Side-chain replacements in a nanobody against a DUF995 protein

The target is a DUF995 domain-containing protein from Oceanospirillales.

Target sequence: MKRLATLLAAAMLASIAGCQVKPDSGLLNSAELQHLFSNKTVESYNLINGSTSFTYYAEDGHVIQHRYWEKRVGRWSIADDKICLSMSGKKESCRTMQYEGGKYYKYRESSQGEQEKIIRYRQFLVGNQL

Starting nanobody, numbered sequentially along the chain: ELQLVESGGGLVQAGGSLTVSCAASGDSISNYDLGWSRQAPGKERELVAEIKRDGSTNYADTVKGRFTISRDNAKNTLYLQMNSLKPEDTAMYYCAANLLVRFGYDYHWGQGTQVTVSG

A model of the two together, with the target as the first chain:
């Protein structure tokens, strides 16, 4: 019905956005990122080089990372809908995340402003599991 | 527990060749990904070559075509053949092993062997 199609644009957008149907994809906001990472040991698959890393994100903002050939320490924070990492005096990096098809992905921005998947997250385990 | 001991370092003229070796004990290297890293005075340690359990290899751009990593699982030994050596290859060379554990990596490092390239 046409009123239903207009209110179903709203109500079907409410079905899509508001009728308890979560979209299959979407950018994560700051609150979602904080909840997802805080006090978690996170298994990450690097889509560029095929390596696996494990990172503990402490509630107080410190981070311990087991990369393939080295252990790193540093800080993490959430700002402007991005997760930011600052490792051992390295320049801070801030990245967006997207939920897509039941999985979490980290993106980087190309020099031309396009979003490129760089990480697929495999597990979010409560506490320091390192 | 895996222990790694490097040997074969020394003084060599620029353009020369040298093989460094890493003898492993206490565990088999067959389950490990292996690598060579180096550290020059005042510089950060860098990985120069790796060889995975499946035999696949990767090299830093600065050594491609000059260095060859190999493993002999039966002798429990890792090798780095270094050819066409340059003064900038001067460093302490460290053998490395990495085993993926349930939620992290089990890292092993040797004590290092010094390679000095004089020109």
């Amino acid at each position: 019905m046409k009123r239903l199609a207009t209110l179903l644009a709203a109500a079907m957008l409410a079905s899509i956005a508001g009728c308890q149907v979560k979209p299959d994809s979407g950018l994560l906001n700051s609150a979602e990122l904080q909840h997802l990472f805080s006090n978690k040991t996170v298994e990450s698959y690097n889509l560029i080089n095929g390596s696996t890393s494990f990172t503990y994100y402490a509630e107080d903002g410190h981070v311990i990372q087991h990369r393939y050939w080295e252990k790193r320490v540093g800080r993490w924070s959430i700002a402007d809908d991005k997760i930011c990492l600052s490792m051992s005096g390295k320049k801070e990096s801030c990245r967006t995340m997207q939920y897509e098809g039941g999985k979490y992905y980290k993106y980087r921005e190309s020099s031309q402003g396009e979003q490129e998947k760089i990480i697929r997250y495999r597990q979010f385990l409560v506490g320091n599991q390192l | 527990e895996l222990q790694l001991v490097e040997s074969g370092g020394g003084l060599v003229q620029a353009g020369g060749s040298l093989t460094v070796s890493c003898a492993a004990s206490g565990d088999s290297i067959s389950n490990y990904d292996l690598g060579w890293s180096r550290q020059a005075p005042g510089k950060e340690r860098e990985l120069v070559a790796e060889i995975k359990r499946d035999g696949s290899t990767n090299y830093a751009d600065t050594v491609k075509g000059r260095f060859t990593i190999s493993r002999d699982n039966a002798k429990n030994t890792l090798y780095l053949q270094m050819n066409s050596l340059k003064p900038e290859d001067t460093a302490m060379y460290y053998c490395a092993a990495n085993l993926l554990v349930r939620f992290g990596y089990d890292y092993h490092w040797g004590q290092g062997t010094q390679v000095t390239v004089s020109g």

All structures and outcomes here are computed predictions, and none has been checked by experiment.

1. Does the Asn98Met + Leu100Val candidate retain, exceed or fall short of the starting design's predicted binding? It falls short, so the start remains the current lead. In the binder's CDR3 loop, Asn98 hydrogen-bonds to the backbone of target Tyr68 and rests against Trp69, while binder Leu100 lies on target Phe54. The candidate has no reliable placement on the target. Methionine cannot make the same hydrogen bond and valine has less reach, so either could be responsible.

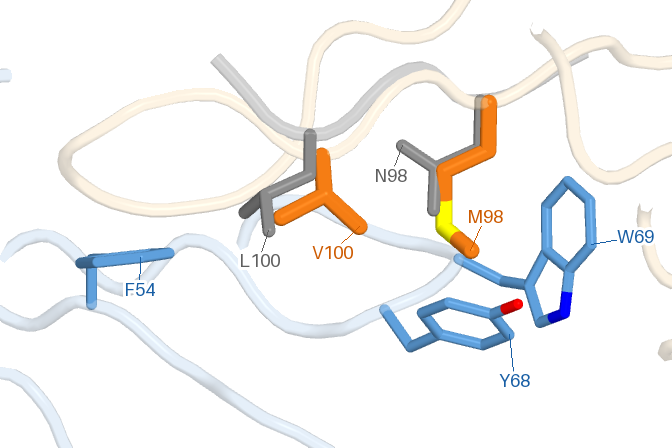
Asn98Met + Leu100Val overlaid on the earlier pose, with old side chains gray, new ones orange, and target Phe54, Tyr68 and Trp69 blue. Only one of the repeated predictions is pictured each time, with dashes for its possible hydrogen bonds; the text follows the consensus of the predictions, so the two can differ.

2. What is the call on Gly104Tyr: keep, cut or indifferent? Cut; predicted binding worsens. Gly104 in CDR3 only grazes target Phe54 and His66, and with tyrosine no dependable complex emerges. A large ring may crowd the loop or alter a bend that glycine allows.

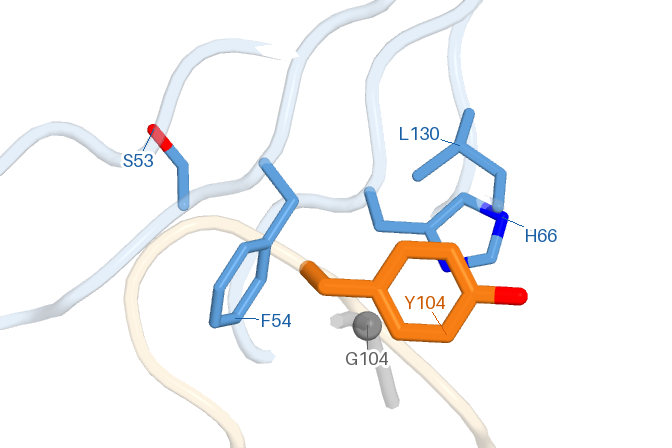
Gly104Tyr overlaid near target Phe54, His66 and Leu130.

3. Is Asp33Val predicted to improve on the current lead? No, it is a step backward. Asp33 in CDR1 hydrogen-bonds to target Tyr68 and sits against both that ring and Trp69. Valine's side chain cannot hydrogen-bond, which may be why the candidate's position is uncertain.

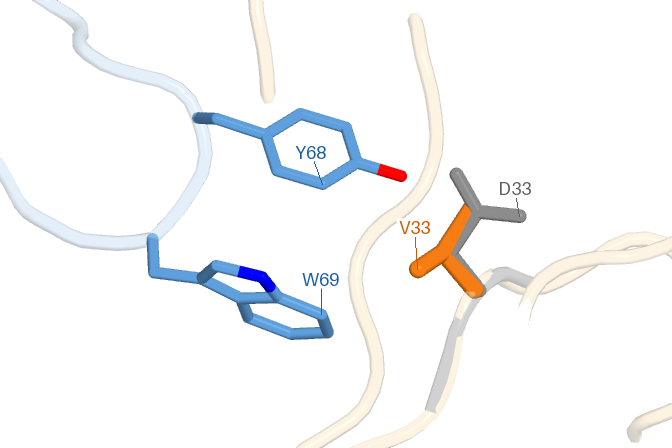
Asp33Val overlaid beside target Tyr68 and Trp69.

4. Does Leu34Phe + Ala97Arg represent an improvement in binding? No, a predicted regression. Leu34 in CDR1 and Ala97 in CDR3 merely brush target Trp69, and the candidate has no convincing bound arrangement. The added bulk might disturb the nanobody's own packing, but such faint contacts do not explain the result.

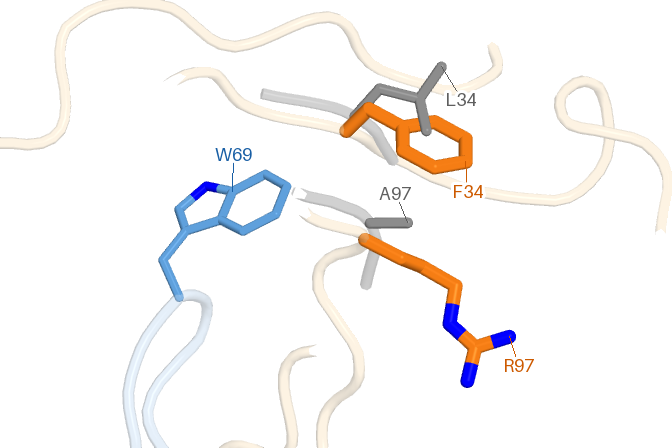
Leu34Phe + Ala97Arg overlaid near target Trp69.

5. Could Lys52Ile strengthen the binder's hold? No, it is expected to weaken it. Lys52 in CDR2 leans on target Tyr68, whereas isoleucine cannot be placed with confidence. A long, flexible side chain may meet that ring more easily than a short, branched one.

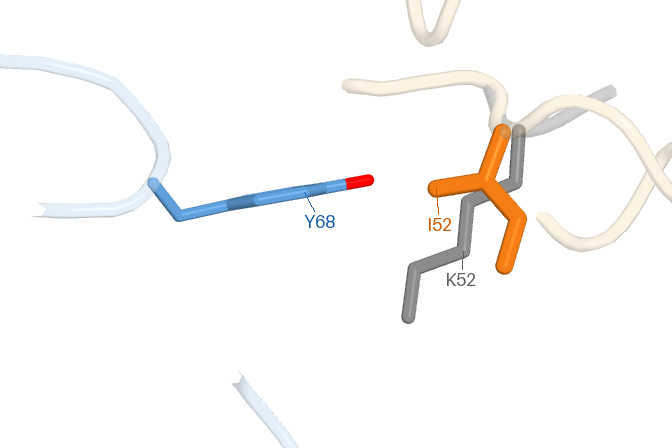
Lys52Ile overlaid beside target Tyr68.

6. Say we put Asp33Trp + Gly104Trp into the binder: gain, loss or no real change? A predicted loss, with no settled pose. The binder gives up the Asp33 side chain that bonds to target Tyr68, and adds bulk where its glycine skims target Phe54 and His66. Both positions have already fared worse when changed alone, so either may contribute.

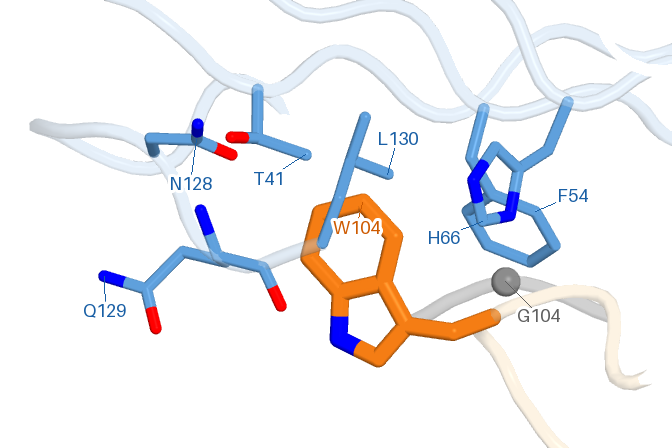
Gly104Trp overlaid among target Thr41, Phe54, His66 and Leu130.

7. Does Leu100Arg match, exceed or trail the current lead's predicted binding? It exceeds it and becomes the current lead. Like leucine, Arg100 lies against target Phe54, but it also forms a salt bridge with target Glu43. Arginine probably suits this spot because its hydrocarbon stem covers the ring while its positive tip reaches the acid.

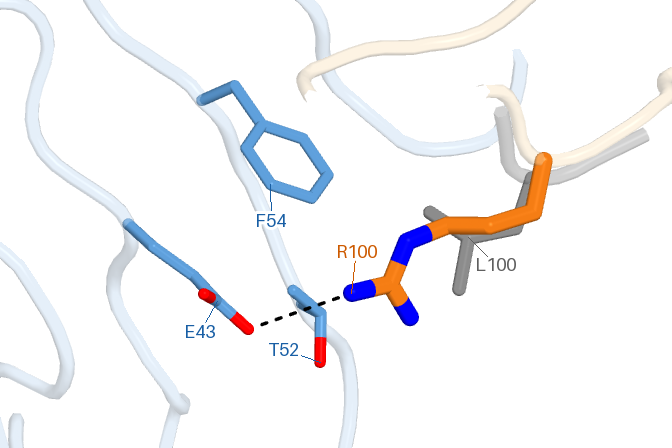
Leu100Arg with target Glu43, Thr52 and Phe54.

8. Keep, cut or indifferent for Tyr105Gln? Cut; modelled binding worsens greatly. Tyr105 in CDR3 nestles among target Thr52, Phe54, His66, Arg67 and Tyr68, hydrogen-bonding to the Thr52 backbone and, through its own backbone, to His66. Glutamine yields no trustworthy pose, presumably because it cannot fill the space of the ring.

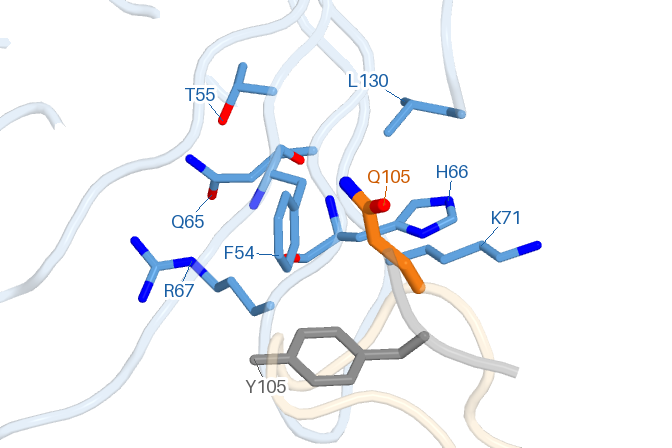
Tyr105Gln overlaid near target Phe54, His66 and Arg67.

9. Is Val101Arg + Tyr107Asp predicted to outdo the current lead? Yes, by a large margin, and both CDR3 replacements carry forward. Val101 has no consistent partner, while Arg101 lightly touches target Phe54, His66, Gln129 and Leu130. Binder Tyr107 contacts target Trp69 and Glu70 and hydrogen-bonds to the backbones of Arg67 and Glu70; aspartate trades all this for a salt bridge with target Lys71. Nearby, binder Glu50 moves its hydrogen bond from target Trp69 to Tyr68, binder Leu47 leaves Trp69, and binder Asn98 rests against Tyr68 instead of bonding to its backbone. The new charge pair may help, but neither replacement can be credited alone.

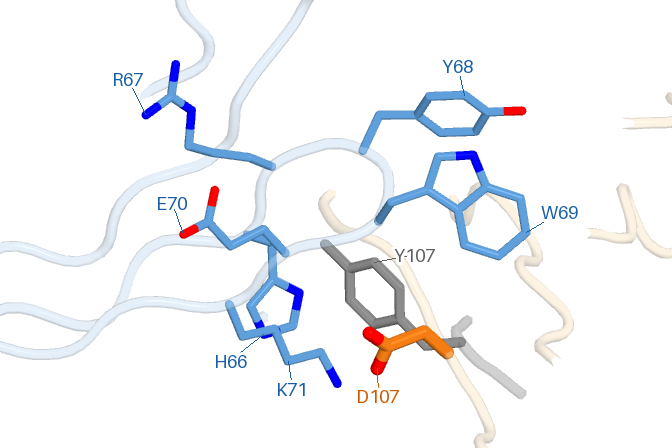
Tyr107Asp with target Arg67, Trp69, Glu70 and Lys71.

10. Does Asn98Ser bring an improvement in binding? No, a severe predicted regression. In the current lead, Asn98 fits against target Tyr68 and Trp69; with serine, the binding geometry is uncertain. Serine is polar too, but may be too short to support both rings.

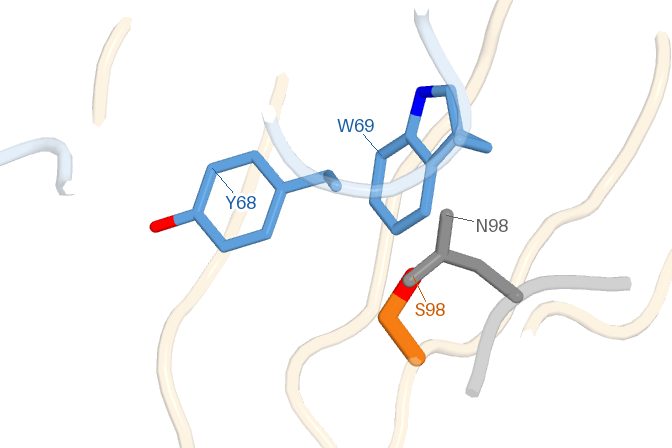
Asn98Ser with target Tyr68 and Trp69.

11. Could Ala96Trp + Asp107Trp boost binding? No, computed binding drops sharply, and no clear pose remains. Ala96 in CDR3 sits directly against target Trp69, where tryptophan may not fit, and replacing binder Asp107 removes the charge that pairs with target Lys71. The two effects cannot be separated.

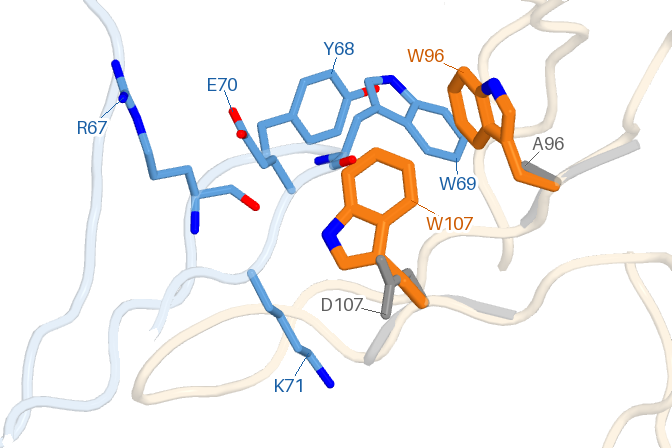
Ala96Trp + Asp107Trp overlaid along target Arg67 through Lys71.

12. Suppose we introduce Arg102Ile + Asp107Tyr: gain, loss or no real change? A large predicted loss, without a reliable complex. Arg102 in CDR3 only skims target Phe54, and tyrosine cannot keep the salt bridge to target Lys71. Yet earlier leads accommodate Tyr107, so binder Arg102 may matter more than its slight contact suggests.

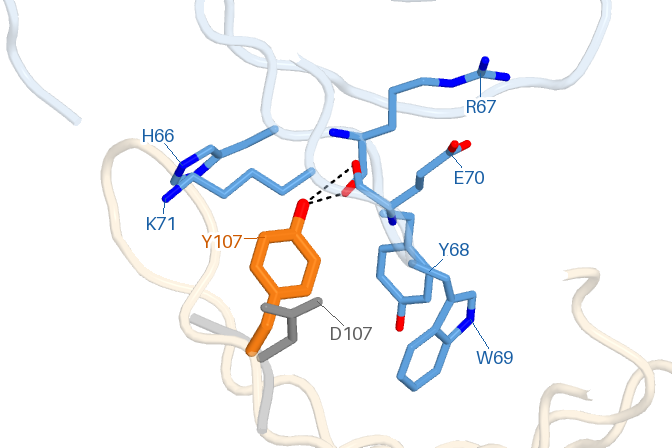
Asp107Tyr with target His66 through Lys71.

13. Does Gly35Ser + Arg101Tyr retain, exceed or fall short of the current lead's modelled binding? It falls far short, and its placement is doubtful. Gly35 in CDR1 scarcely meets target Trp69, and binder Arg101 makes only glancing contacts. Crowding or the lost charge could matter, but the contacts leave the cause open.

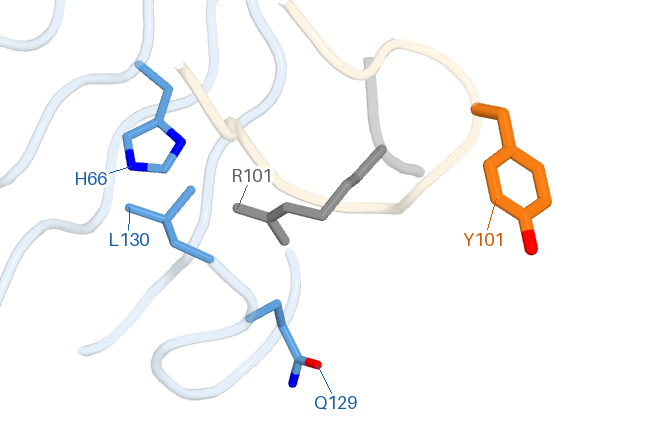
Arg101Tyr overlaid near target His66, Gln129 and Leu130.

14. What is the call on Gly104Arg: keep, cut or indifferent? Cut; predicted binding declines. Arginine presses against target Leu130, which glycine hardly reaches. Meanwhile binder Leu47 and Glu50 return to target Trp69, with Glu50 leaving target Tyr68. An added contact need not help, and the loop may simply work best with glycine's small size and flexibility.

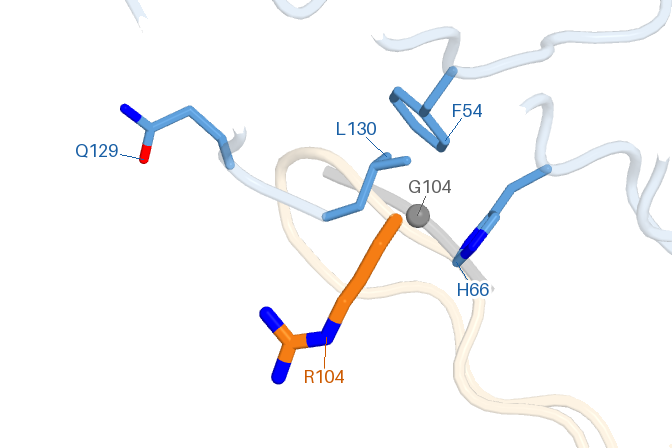
Gly104Arg with target Phe54, His66, Gln129 and Leu130.

15. Is Phe103Tyr + Asp107Leu predicted to be an advance? Yes, an improvement, and it becomes the current lead. Tyr103 in CDR3 keeps phenylalanine's contacts with target Leu125 and Gln129 but loses Phe54. Binder Leu107 exchanges the salt bridge for packing against target Trp69, Glu70 and Lys71. Binder Leu47 and Glu50 again shift back to Trp69, and binder Asn98 regains its bond to the target Tyr68 backbone. Nonpolar packing may make up for the lost charge pair, though either replacement could supply the gain.

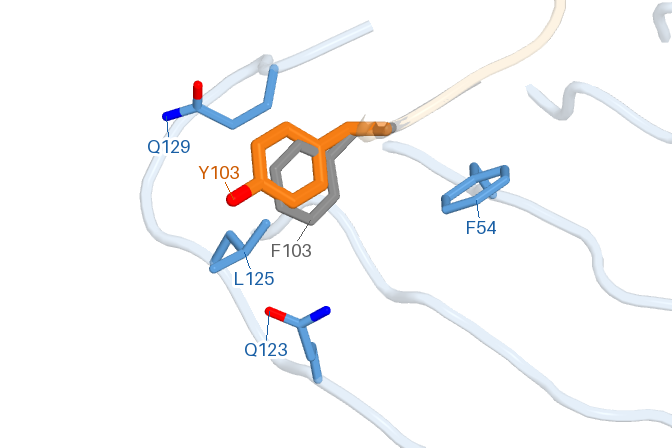
Phe103Tyr with target Phe54, Gln123, Leu125 and Gln129.

16. Does Asp33Leu + Asn98Val represent an improvement? No, a major predicted regression. Leu33 still touches target Tyr68 and Trp69, and binder Val98 touches Trp69 alone, but both hydrogen bonds to Tyr68 disappear. Binder Tyr105 also loses its packing against target Thr52, while binder Tyr103 gains target Phe54. Nonpolar contact apparently cannot stand in for those bonds.

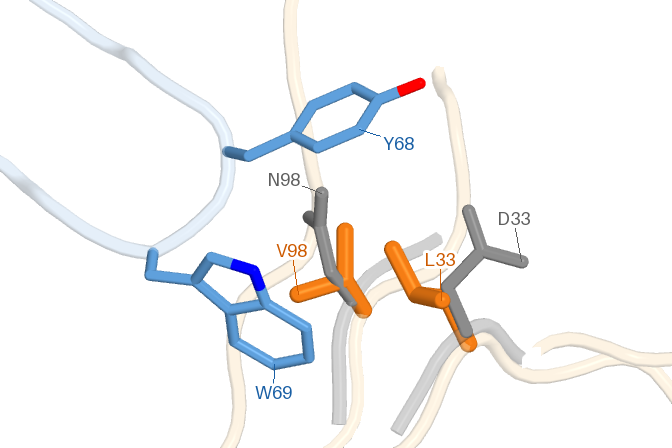
Asp33Leu + Asn98Val with target Tyr68 and Trp69.

17. Could Leu99Lys + Leu107Tyr tighten binding? No, it is predicted to loosen it. Neither side chain at CDR3 position 99 steadily engages the target. Tyr107 keeps leucine's partners, adds target His66 and Arg67, and bonds to the Arg67 and Glu70 backbones; binder Tyr103 also reaches target Phe54. These richer contacts do not explain the decline, which might come from lysine unsettling the loop.

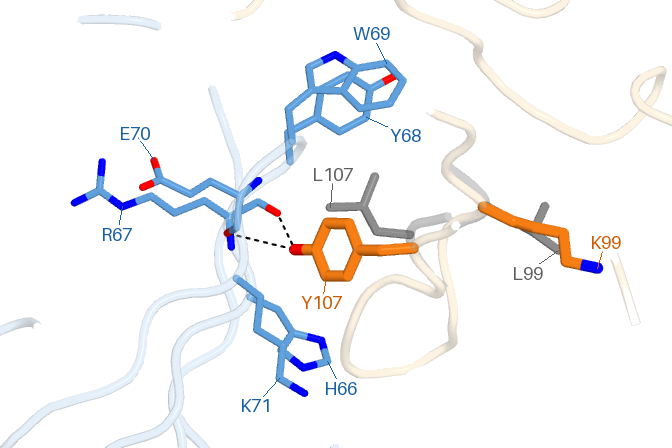
Leu99Lys + Leu107Tyr with target His66 through Lys71.

The best design overall is candidate 15, which carries Leu100Arg + Val101Arg + Phe103Tyr + Tyr107Leu relative to the start. It is predicted to bind far better than the start, with a confidently modelled interface.

Final sequence: ELQLVESGGGLVQAGGSLTVSCAASGDSISNYDLGWSRQAPGKERELVAEIKRDGSTNYADTVKGRFTISRDNAKNTLYLQMNSLKPEDTAMYYCAANLRRRYGYDLHWGQGTQVTVSG

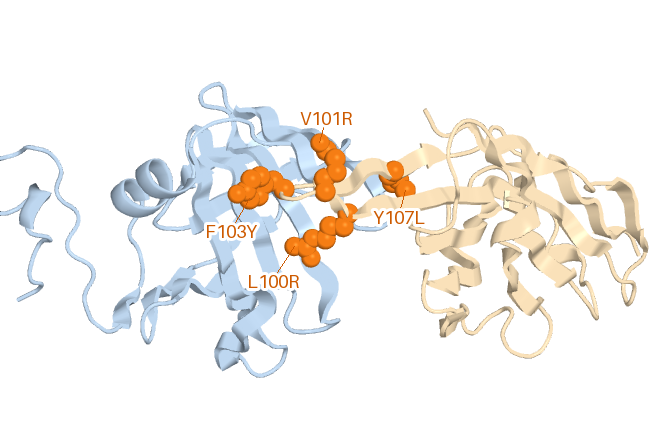
The whole final complex, with the target pale blue, the binder pale orange and side chains that differ from the start as orange spheres.

The predictions favor a binder that surrounds the target's Tyr68 and Trp69 loop with both polar and nonpolar partners. On the binder, Asp33, Glu50 and Asn98 supply hydrogen bonds, while Leu47 and the small Ala96 supply packing. Binder position 107 can use either aspartate to pair with target Lys71 or, as in the best design, leucine to lie along Trp69 to Lys71. In that design, framework Glu44 also forms a salt bridge with target Lys90.

Across the target's strands, the predictions favor binder Tyr105 as an aromatic anchor by target Phe54 and His66, and binder Arg100 to span target Phe54 and Glu43. An aromatic ring at binder position 103 covers target Leu125 and Gln129. The models argue against nonpolar replacements at binder positions 33 and 52, a shorter side chain at 98, bulk at 104 and loss of the ring at 105. Less certainly, since the evidence comes from paired replacements, they favor keeping Arg101 and Arg102.